# Mutating a nanobody against a DUF5615 domain-containing protein

The target is a DUF5615 domain-containing protein from Pseudomonadota, possibly one domain of it, and the binder is a nanobody.

Target sequence: MHLLIDAQLPPALCGWFAERGLIATHVSTELGGQTPDAIIAAHVERHGMILVTKDDDFLLRHPPVKSRLLWFRCGNISNRGLRIWLDVRWPMIAERLDQGDRVIEAR

Starting nanobody: QLQLVETGGGLVKPGGSLRLSCVVSGFPIDLFDYAWVRQAPGKELEWVSTIKVWSGKIYYEDSVRGRFTISTDNAKNTLYLQMSSLKPEDTAVYYCARNYGSRPSSLSDLDPWGQGTQVTVSS

This is the structural model for those sequences.
Amino acid sequence: MHLLIDAQLPPALCGWFAERGLIATHVSTELGGQTPDAIIAAHVERHGMILVTKDDDFLLRHPPVKSRLLWFRCGNISNRGLRIWLDVRWPMIAERLDQGDRVIEAR
Amino acid sequence: QLQLVETGGGLVKPGGSLRLSCVVSGFPIDLFDYAWVRQAPGKELEWVSTIKVWSGKIYYEDSVRGRFTISTDNAKNTLYLQMSSLKPEDTAVYYCARNYGSRPSSLSDLDPWGQGTQVTVSS
């Protein structure tokens, strides 16, 4: 299970996921910070990755086939606020990751 | 946009059978999980059944277990609820909804909802 964190989310989430036993890389490091969404989508499909994004329209434009999507519906939020927001929702997210769900929507 | 539309409701006598359909548009049906929920006249919403389409896990409320069957046809992008041995107590508006949470019987993790279809069980 390899998570790819979208450019709109902080690279610090790689560490947050690592503390929870998950491998995560950031788009800026793996592909480059200005990589178009279509290239990101193709990359995650090719490698069977889980894309982590807060983009409201990504699911519509790039529905996963062999990849997975973790969608944070958190809005505009500080990095500290995001950590708190995620800490509250982690038990649900972890359970759905473990079940193999293709689309995980955290609200 | 994910859209859900129920059809197949109607009037049926006690002991009869009816199949409800929920046509899913906007996305392949197997990307999401779905529930059937009903509301009898003057009553609260009641969860009926959930299917986790990718894994195949299926859940039923106790009063319908053995009488109702939830299923999907991925080629038709359609969710079904086959209802048998119908009772007057099954009279309700039936909704299909997408379940975005981890809890199969949760009413708070459902979005979007269909508009509902009326089922009336009466002599």
């Amino acid at each position: 299970m390899h998570l790819l964190i979208d450019a709109q989310l902080p690279p610090a989430l790689c560490g947050w996921f690592a503390e929870r036993g998950l491998i995560a890389t950031h788009v800026s490091t793996e592909l480059g910070g200005q990589t178009p969404d279509a290239i990101i989508a193709a990359h995650v499909e090719r490698h069977g990755m889980i894309l982590v994004t807060k983009d409201d329209d990504f699911l519509l434009r790039h529905p996963p086939v062999k990849s997975r999507l973790l969608w944070f519906r958190c809005g505009n939020i500080s990095n500290r606020g995001l950590r708190i927001w995620l800490d509250v929702r982690w038990p649900m997210i972890a359970e759905r990751l473990d079940q193999g769900d293709r689309v995980i929507e955290a609200r | 946009q994910l859209q859900l539309v129920e059809t197949g409701g109607g009037l049926v006598k006690p002991g009869g059978s009816l199949r409800l359909s929920c046509v899913v548009s906007g996305f392949p049906i197997d990307l999401f999980d779905y529930a059937w929920v009903r509301q009898a006249p003057g009553k609260e919403l009641e969860w009926v059944s959930t299917i986790k389409v990718w894994s195949g896990k299926i859940y039923y409320e106790d009063s319908v277990r053995g009488r109702f069957t939830i299923s999907t046809d991925n080629a038709k992008n359609t969710l079904y609820l086959q209802m048998s041995s119908l009772k007057p107590e099954d009279t309700a508006v039936y909704y299909c909804a997408r379940n975005y949470g981890s809890r199969p019987s949760s009413l708070s993790d459902l979005d979007p909802w269909g508009q509902g279809t009326q089922v009336t069980v009466s002599s």

All structures and outcomes here are computed, and none has been tested in the laboratory. Residues are numbered sequentially along each chain, not by an antibody scheme.

## The site

One part of the target site is hydrophobic: Leu59 and Leu60 on a helix, Pro63, Pro64 and Val65 in a loop, and Val103 on a strand. The other is polar: helical Glu95, Arg96 and Gln99 lead into a loop of Gly100, Asp101 and Arg102, followed by Glu105 on a strand and Arg107 in a loop.

The nanobody engages the site with its three binding loops. CDR1 covers the hydrophobic patch and reaches target Arg102, CDR2 meets the stretch around target Asp101, and CDR3 contacts target Glu95, Arg96, Glu105 and Arg107. Each round mutates the best design so far and is judged against it.

## Round 1: Leu31Trp/Trp54Phe

In CDR1, Leu31 rests on target Pro64, while Trp54 in CDR2 lies against target Arg102. The double mutant is predicted to bind far worse.

It has no reliable placement on the target, so its contacts cannot be read. Tryptophan may crowd position 31, or phenylalanine may cover too little of the arginine. The starting design stays.

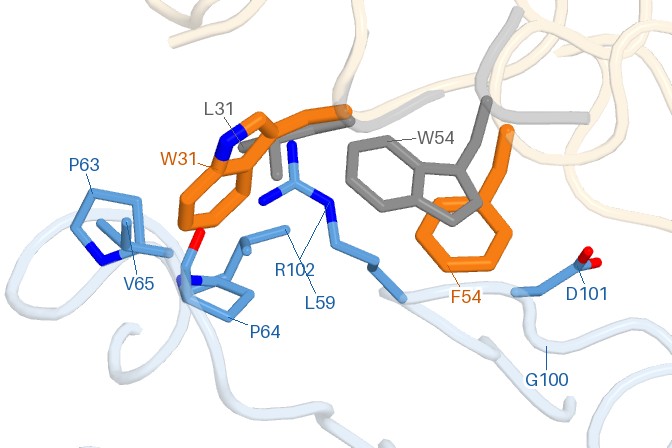
Leu31Trp/Trp54Phe laid onto the earlier design's pose, with old side chains gray, new ones orange and target residues, including Pro64 and Arg102, blue. Here and below, any dashes link polar atoms that lie close in one sampled model; some don't hold up in repeat predictions, and the text doesn't count them.

## Round 2: Tyr100His

Tyr100 in CDR3 makes a backbone hydrogen bond to target Arg96 and leans on target Arg107. With histidine there, predicted affinity falls sharply.

No dependable complex emerges, and the mutation is dropped. The smaller, more polar ring may be a poor partner for the arginine.

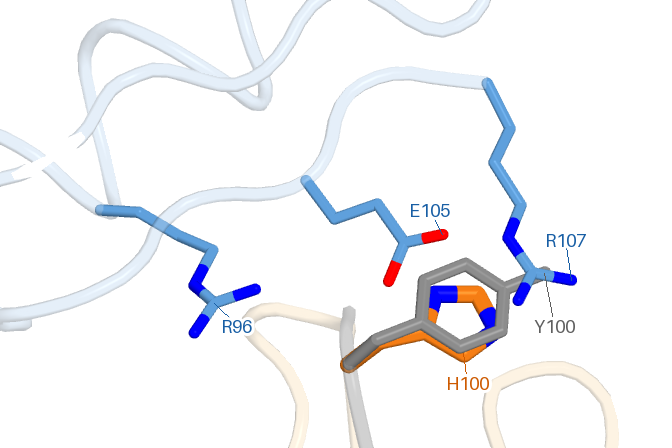
Tyr100His beside target Arg96, Glu105 and Arg107.

## Round 3: Ser55Gln

Ser55 in CDR2 has no lasting contact with the target. The glutamine variant is predicted to bind better and becomes the best design so far.

Gln55 forms hydrogen bonds with target Asp101 and the backbone of target Gln99. Elsewhere, binder Lys52 settles against that Gln99, and binder Ser102 gains a hydrogen bond to target Glu95. The longer side chain probably brings its amide to partners that serine cannot reach.

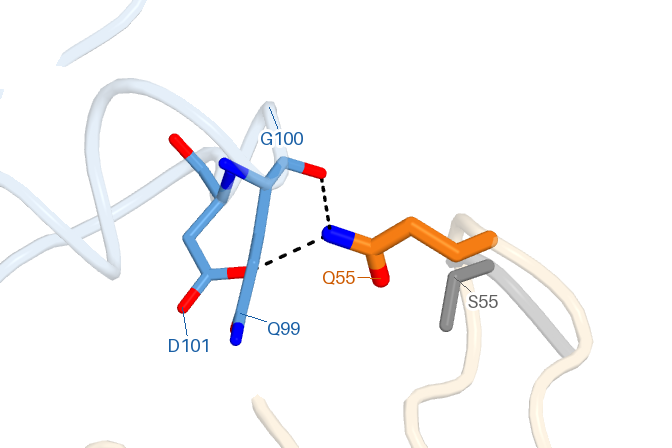
Ser55Gln with target Gln99, Gly100 and Asp101.

## Round 4: Tyr100Ile

A branched aliphatic side chain replaces the CDR3 tyrosine that contacts target Arg96 and Arg107. This variant is predicted to bind much worse.

Its position on the target is uncertain. In this sequence, the interface may depend on the ring lying against the arginine at target position 107. Tyrosine stays.

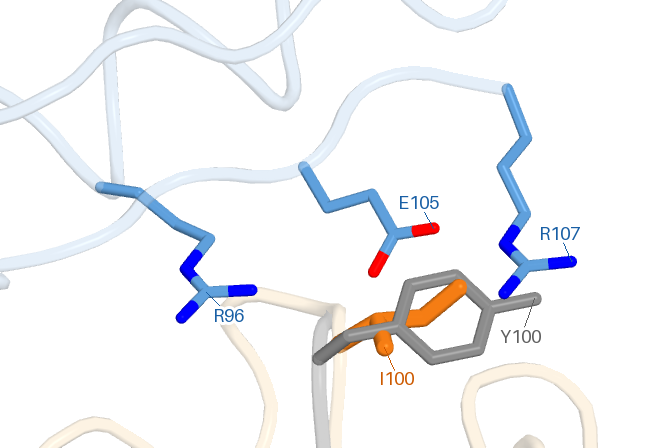
Tyr100Ile near target Arg96, Glu105 and Arg107.

## Round 5: Asp33Lys/Asn99Glu

Asp33 in CDR1 sits close to another negative charge, target Asp101, and Asn99 in CDR3 grazes target Arg96. Predicted affinity is about unchanged, and the pair is not kept.

Lys33 forms a salt bridge with target Asp101 but approaches the positive target Arg96, while Glu99 finds no steady partner. Binder Lys52 loses its own bridge to Asp101 and its packing against target Gln99, and binder Gln55 loses its hydrogen bond to Asp101. The new salt bridge seems to displace existing interactions instead of adding to them.

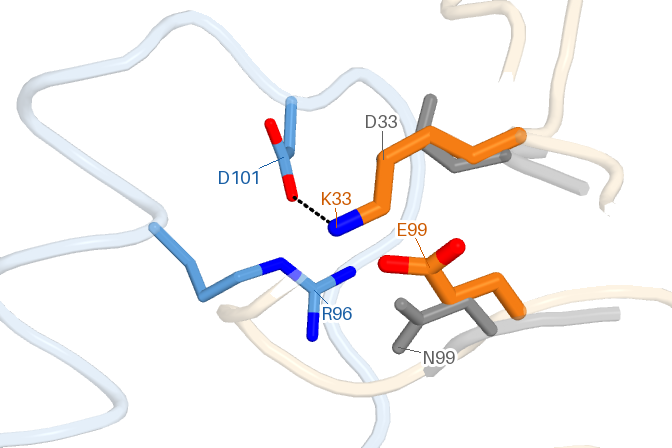
Asp33Lys/Asn99Glu with target Arg96 and Asp101.

## Round 6: Asn99Gln

Binder Asn99, only lightly in touch with target Arg96, is lengthened by one methylene group. Predicted affinity falls, so asparagine remains.

The glutamine holds no stable contact, although binder Tyr100 now also touches target Glu105. These contacts do not explain the loss.

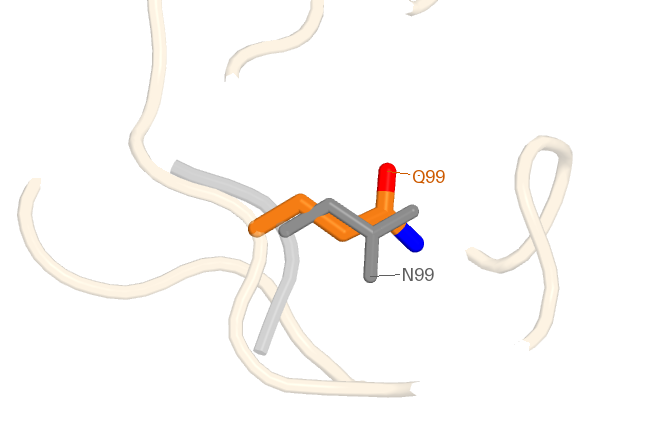
Asn99Gln, with no target residue close enough to be drawn.

## Round 7: Trp54Gln/Tyr100Asp

Two binder aromatics become smaller polar residues: Trp54, which covers target Arg102, and Tyr100, which contacts target Arg96 and Arg107. The result is a steep fall in predicted affinity.

The variant cannot be placed with confidence and is set aside. Aspartate might seem a natural partner for arginine, but its charge apparently cannot make up for the packing surface removed. Neither mutation can be blamed alone.

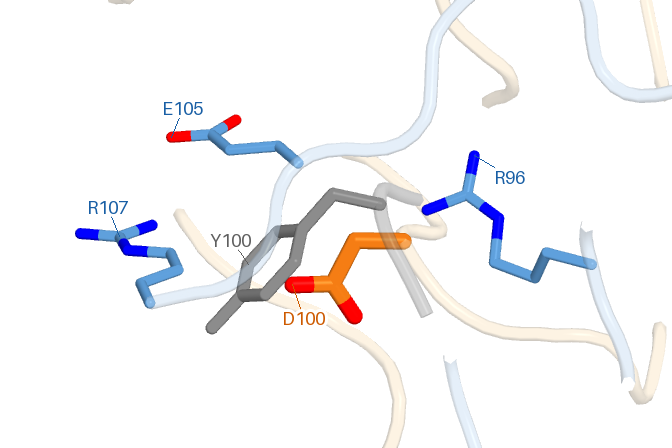
Tyr100Asp among target Arg96, Glu105 and Arg107.

## Round 8: Phe27Leu

Phe27 in CDR1 lies on target Leu59 and Leu60. With leucine in its place, the nanobody is predicted to bind better, and the mutation is carried forward.

Leu27 keeps both partners and also reaches target Pro63. A smaller, branched side chain probably fits this aliphatic surface more comfortably than a flat ring.

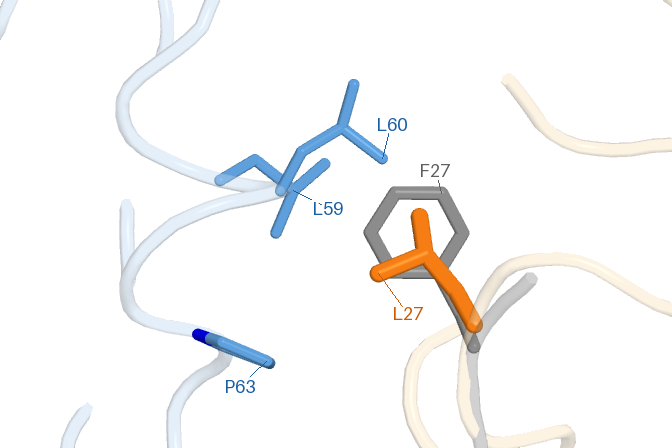
Phe27Leu with target Leu59, Leu60 and Pro63.

## Round 9: Leu31Phe

In the best design so far, binder Leu31 nestles among target Pro64, Arg102 and Val103. Phenylalanine here lowers predicted affinity greatly.

No convincing binding mode is found, and Leu31 stays. Since both residues are hydrophobic, the likely problem is shape: the rigid ring may not fit the space that leucine fills.

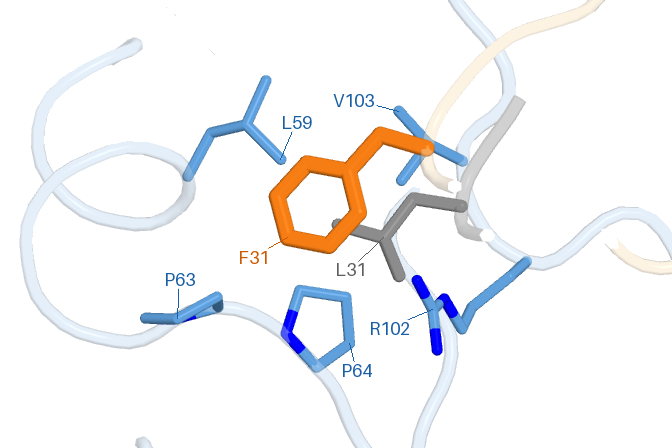
Leu31Phe beside target Leu59, Pro63, Pro64, Arg102 and Val103.

## Round 10: Asn99Asp/Ser102Arg

Both positions are in CDR3. Asn99 now has no persistent contact, while Ser102 hydrogen-bonds to target Glu95 and sits against it and target Arg96. The pair is predicted to bind far worse and is discarded.

The modelled complex is too uncertain to interpret. Arginine could be too bulky for the serine's place or be repelled by target Arg96, but the new aspartate may also contribute.

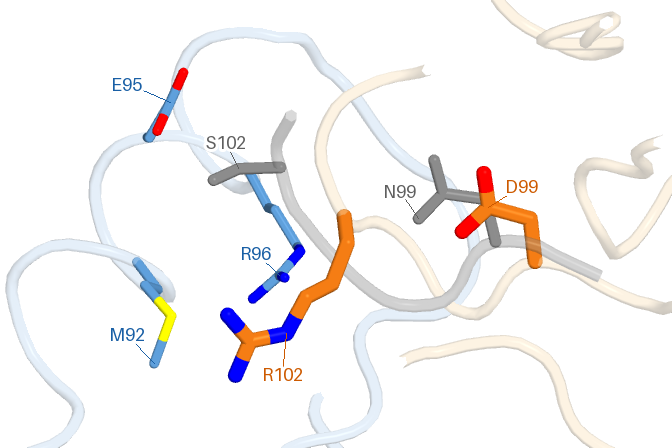
Asn99Asp/Ser102Arg with target Met92, Glu95 and Arg96.

## Round 11: Tyr100Pro

Proline replaces binder Tyr100, which bonds through the backbone to target Arg96 and rests on target Arg107. Predicted affinity falls a long way, and tyrosine is retained.

Pro100 preserves the hydrogen bond but no longer covers Arg107. Binder Asp111 also stops packing against Arg107, as does binder Ser102 against Arg96. Proline is probably too short to fill the gap, and its rigidity may distort CDR3.

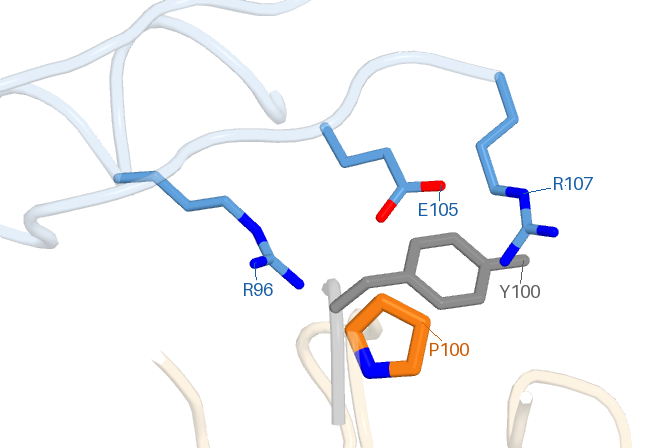
Tyr100Pro near target Arg96, Glu105 and Arg107.

## Round 12: Leu27Phe/Tyr100Phe

Binder Leu27, touching target Leu59, Leu60 and Pro63, returns to phenylalanine, and binder Tyr100, at target Arg96 and Arg107, loses its hydroxyl. This combination is predicted to bind much worse and is not kept.

Phe27 loses Pro63. Phe100 retains the tyrosine's contacts, though binder Ser102 no longer lies against Arg96. Undoing round 8 plausibly accounts for some of the loss, while the hydroxyl's share is unknown.

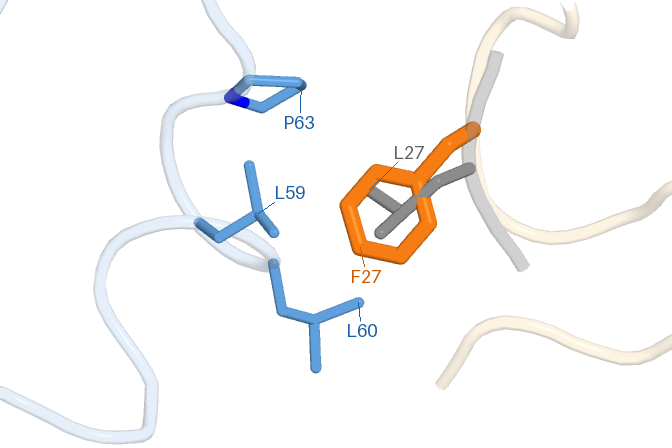
Leu27Phe with target Leu59, Leu60 and Pro63.

## Round 13: Asp33Asn/Tyr100Ile

Binder Asp33, near the like charge of target Asp101, becomes a neutral amide, and binder Tyr100, at target Arg96 and Arg107, becomes isoleucine. Predicted affinity rises, and both mutations are carried forward.

Asn33 hydrogen-bonds to Asp101, and Ile100 keeps the backbone bond to Arg96 and the contact with Arg107. Binder Ser102 gains a backbone hydrogen bond to target Gln99 but no longer rests on Arg96, and binder Asp111 loses its packing against Arg107.

Turning a repulsion into a hydrogen bond is a plausible source of the gain, though Asp33Asn is not tested alone. Recall that Tyr100Ile fares very badly in round 4, where the binder has Phe27 and Asp33. The effect of a mutation can depend on the sequence around it.

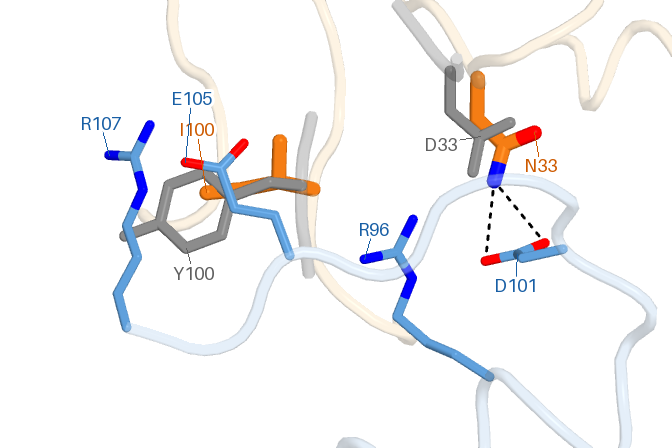
Asp33Asn/Tyr100Ile with target Arg96, Asp101, Glu105 and Arg107.

## Round 14: Leu31Met/Gly101Ser

Binder Leu31 contacts target Pro64 and Val103, and Gly101 in CDR3 just brushes target Arg96 and Asp101. Together the mutations bring a large fall in predicted affinity, and neither is kept.

Met31 touches target Pro63 and Pro64 but loses Val103, while Ser101 only skims Arg96. The lost valine contact may matter, as may the loss of glycine's backbone freedom.

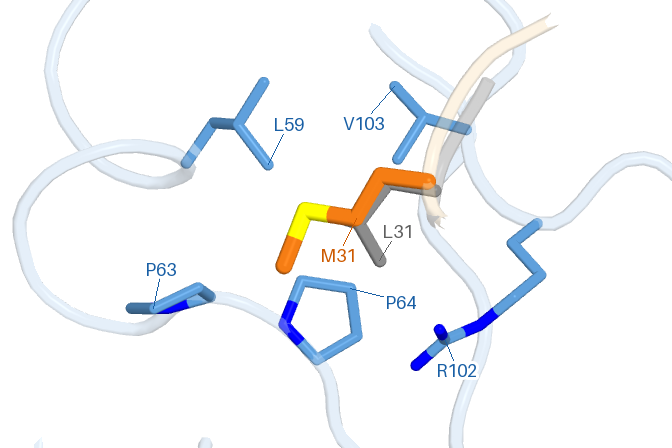
Leu31Met among target Leu59, Pro63, Pro64, Arg102 and Val103.

## Round 15: Gly101Arg

Binder Gly101, at the fringe of target Arg96 and Asp101, acquires a long, positive side chain. The variant is predicted to bind worse, so glycine stays.

Arg101 finds no lasting partner. Binder Leu31 gains contact with target Arg102, but binder Ser102 loses its backbone hydrogen bond to target Gln99. Glycine may permit a loop shape that supports this neighbouring bond.

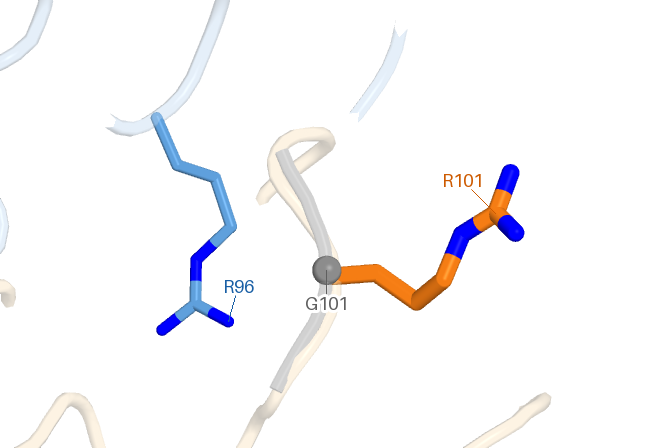
Gly101Arg near target Arg96.

## Round 16: Gly26Trp

Gly26 in CDR1 makes only glancing contact with target Leu60. With tryptophan, the nanobody is predicted to bind about as well as before.

Despite its size, Trp26 likewise only grazes Leu60, which suggests that the position lies at the rim of the interface. The mutation is not adopted.

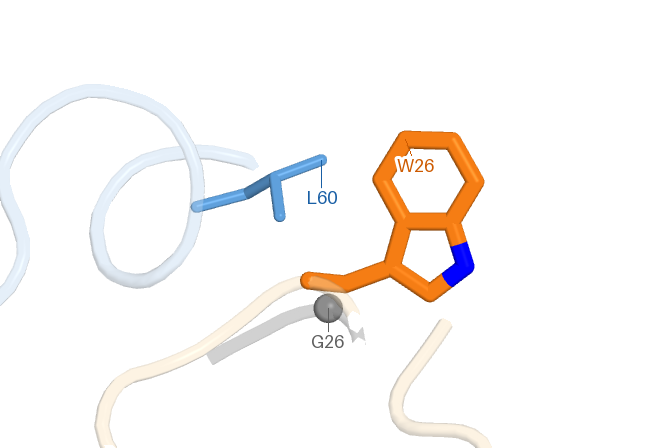
Gly26Trp beside target Leu60.

## Round 17: Leu27Phe/Leu31Tyr

Two CDR1 leucines become aromatic: Leu27, now on target Leu59 and Leu60, and Leu31, on target Pro64 and Val103. Predicted affinity falls steeply, and both leucines stay.

Phe27 adds target Trp71 to its partners. Tyr31 hydrogen-bonds to the backbone of target Leu59 and presses on that residue and target Pro63, Pro64, Arg102 and Val103. These wider contacts do not explain the result, but rounds 8 and 9 suggest that rings fit poorly at both positions. Touching more of the target need not mean fitting it better.

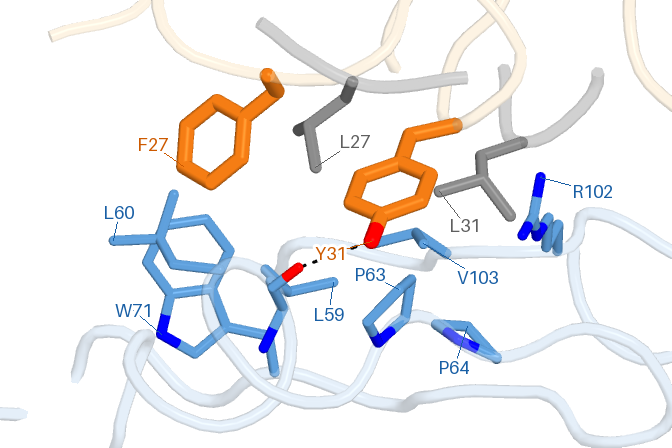
Leu27Phe/Leu31Tyr with target Leu59, Leu60, Pro63, Pro64, Trp71, Arg102 and Val103.

## The final design

The best design overall comes from round 13 and carries Phe27Leu/Asp33Asn/Ser55Gln/Tyr100Ile. It is predicted to bind far better than the starting nanobody, and its interface is modelled with confidence.

Final sequence: QLQLVETGGGLVKPGGSLRLSCVVSGLPIDLFNYAWVRQAPGKELEWVSTIKVWQGKIYYEDSVRGRFTISTDNAKNTLYLQMSSLKPEDTAVYYCARNIGSRPSSLSDLDPWGQGTQVTVSS

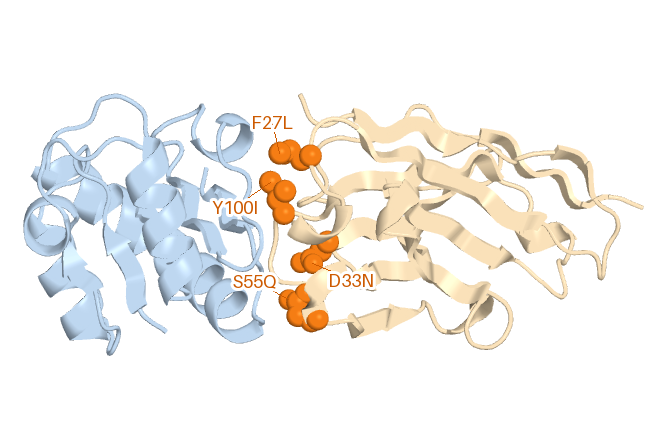
The whole final complex, with the target pale blue, the binder pale orange and the side chains that differ from the start as orange spheres.

## What this target wants from a binder

On the hydrophobic patch, the predictions favor leucine at binder position 27, against target Leu59 and Leu60, and at position 31, against target Pro64 and Val103. Binder Phe32 also covers that valine.

Around target Gln99 and Asp101, they favor hydrogen bond donors: neutral amides at binder positions 33 and 55, alongside the positive Lys52. Target Arg102 is held by a salt bridge from binder Asp30 and by the ring of binder Trp54.

In CDR3, the favored design pairs Arg98 with target Glu105 and Asp111 with target Arg107, although no round tests these salt bridges. Binder position 100 supplies a backbone bond to target Arg96 and a side chain against Arg107. Tyrosine is preferred there in the designs with Asp33, while isoleucine serves alongside Leu27 and Asn33. The small Gly101 and Ser102 complete this stretch of the loop.

The predictions argue against aromatic rings at binder positions 27 and 31, histidine or proline at 100, glutamine at 99 and arginine at 101. Paired mutations suggest, less firmly, avoiding a negative charge at 33 or 100, a smaller residue at 54 and a bulky positive one at 102.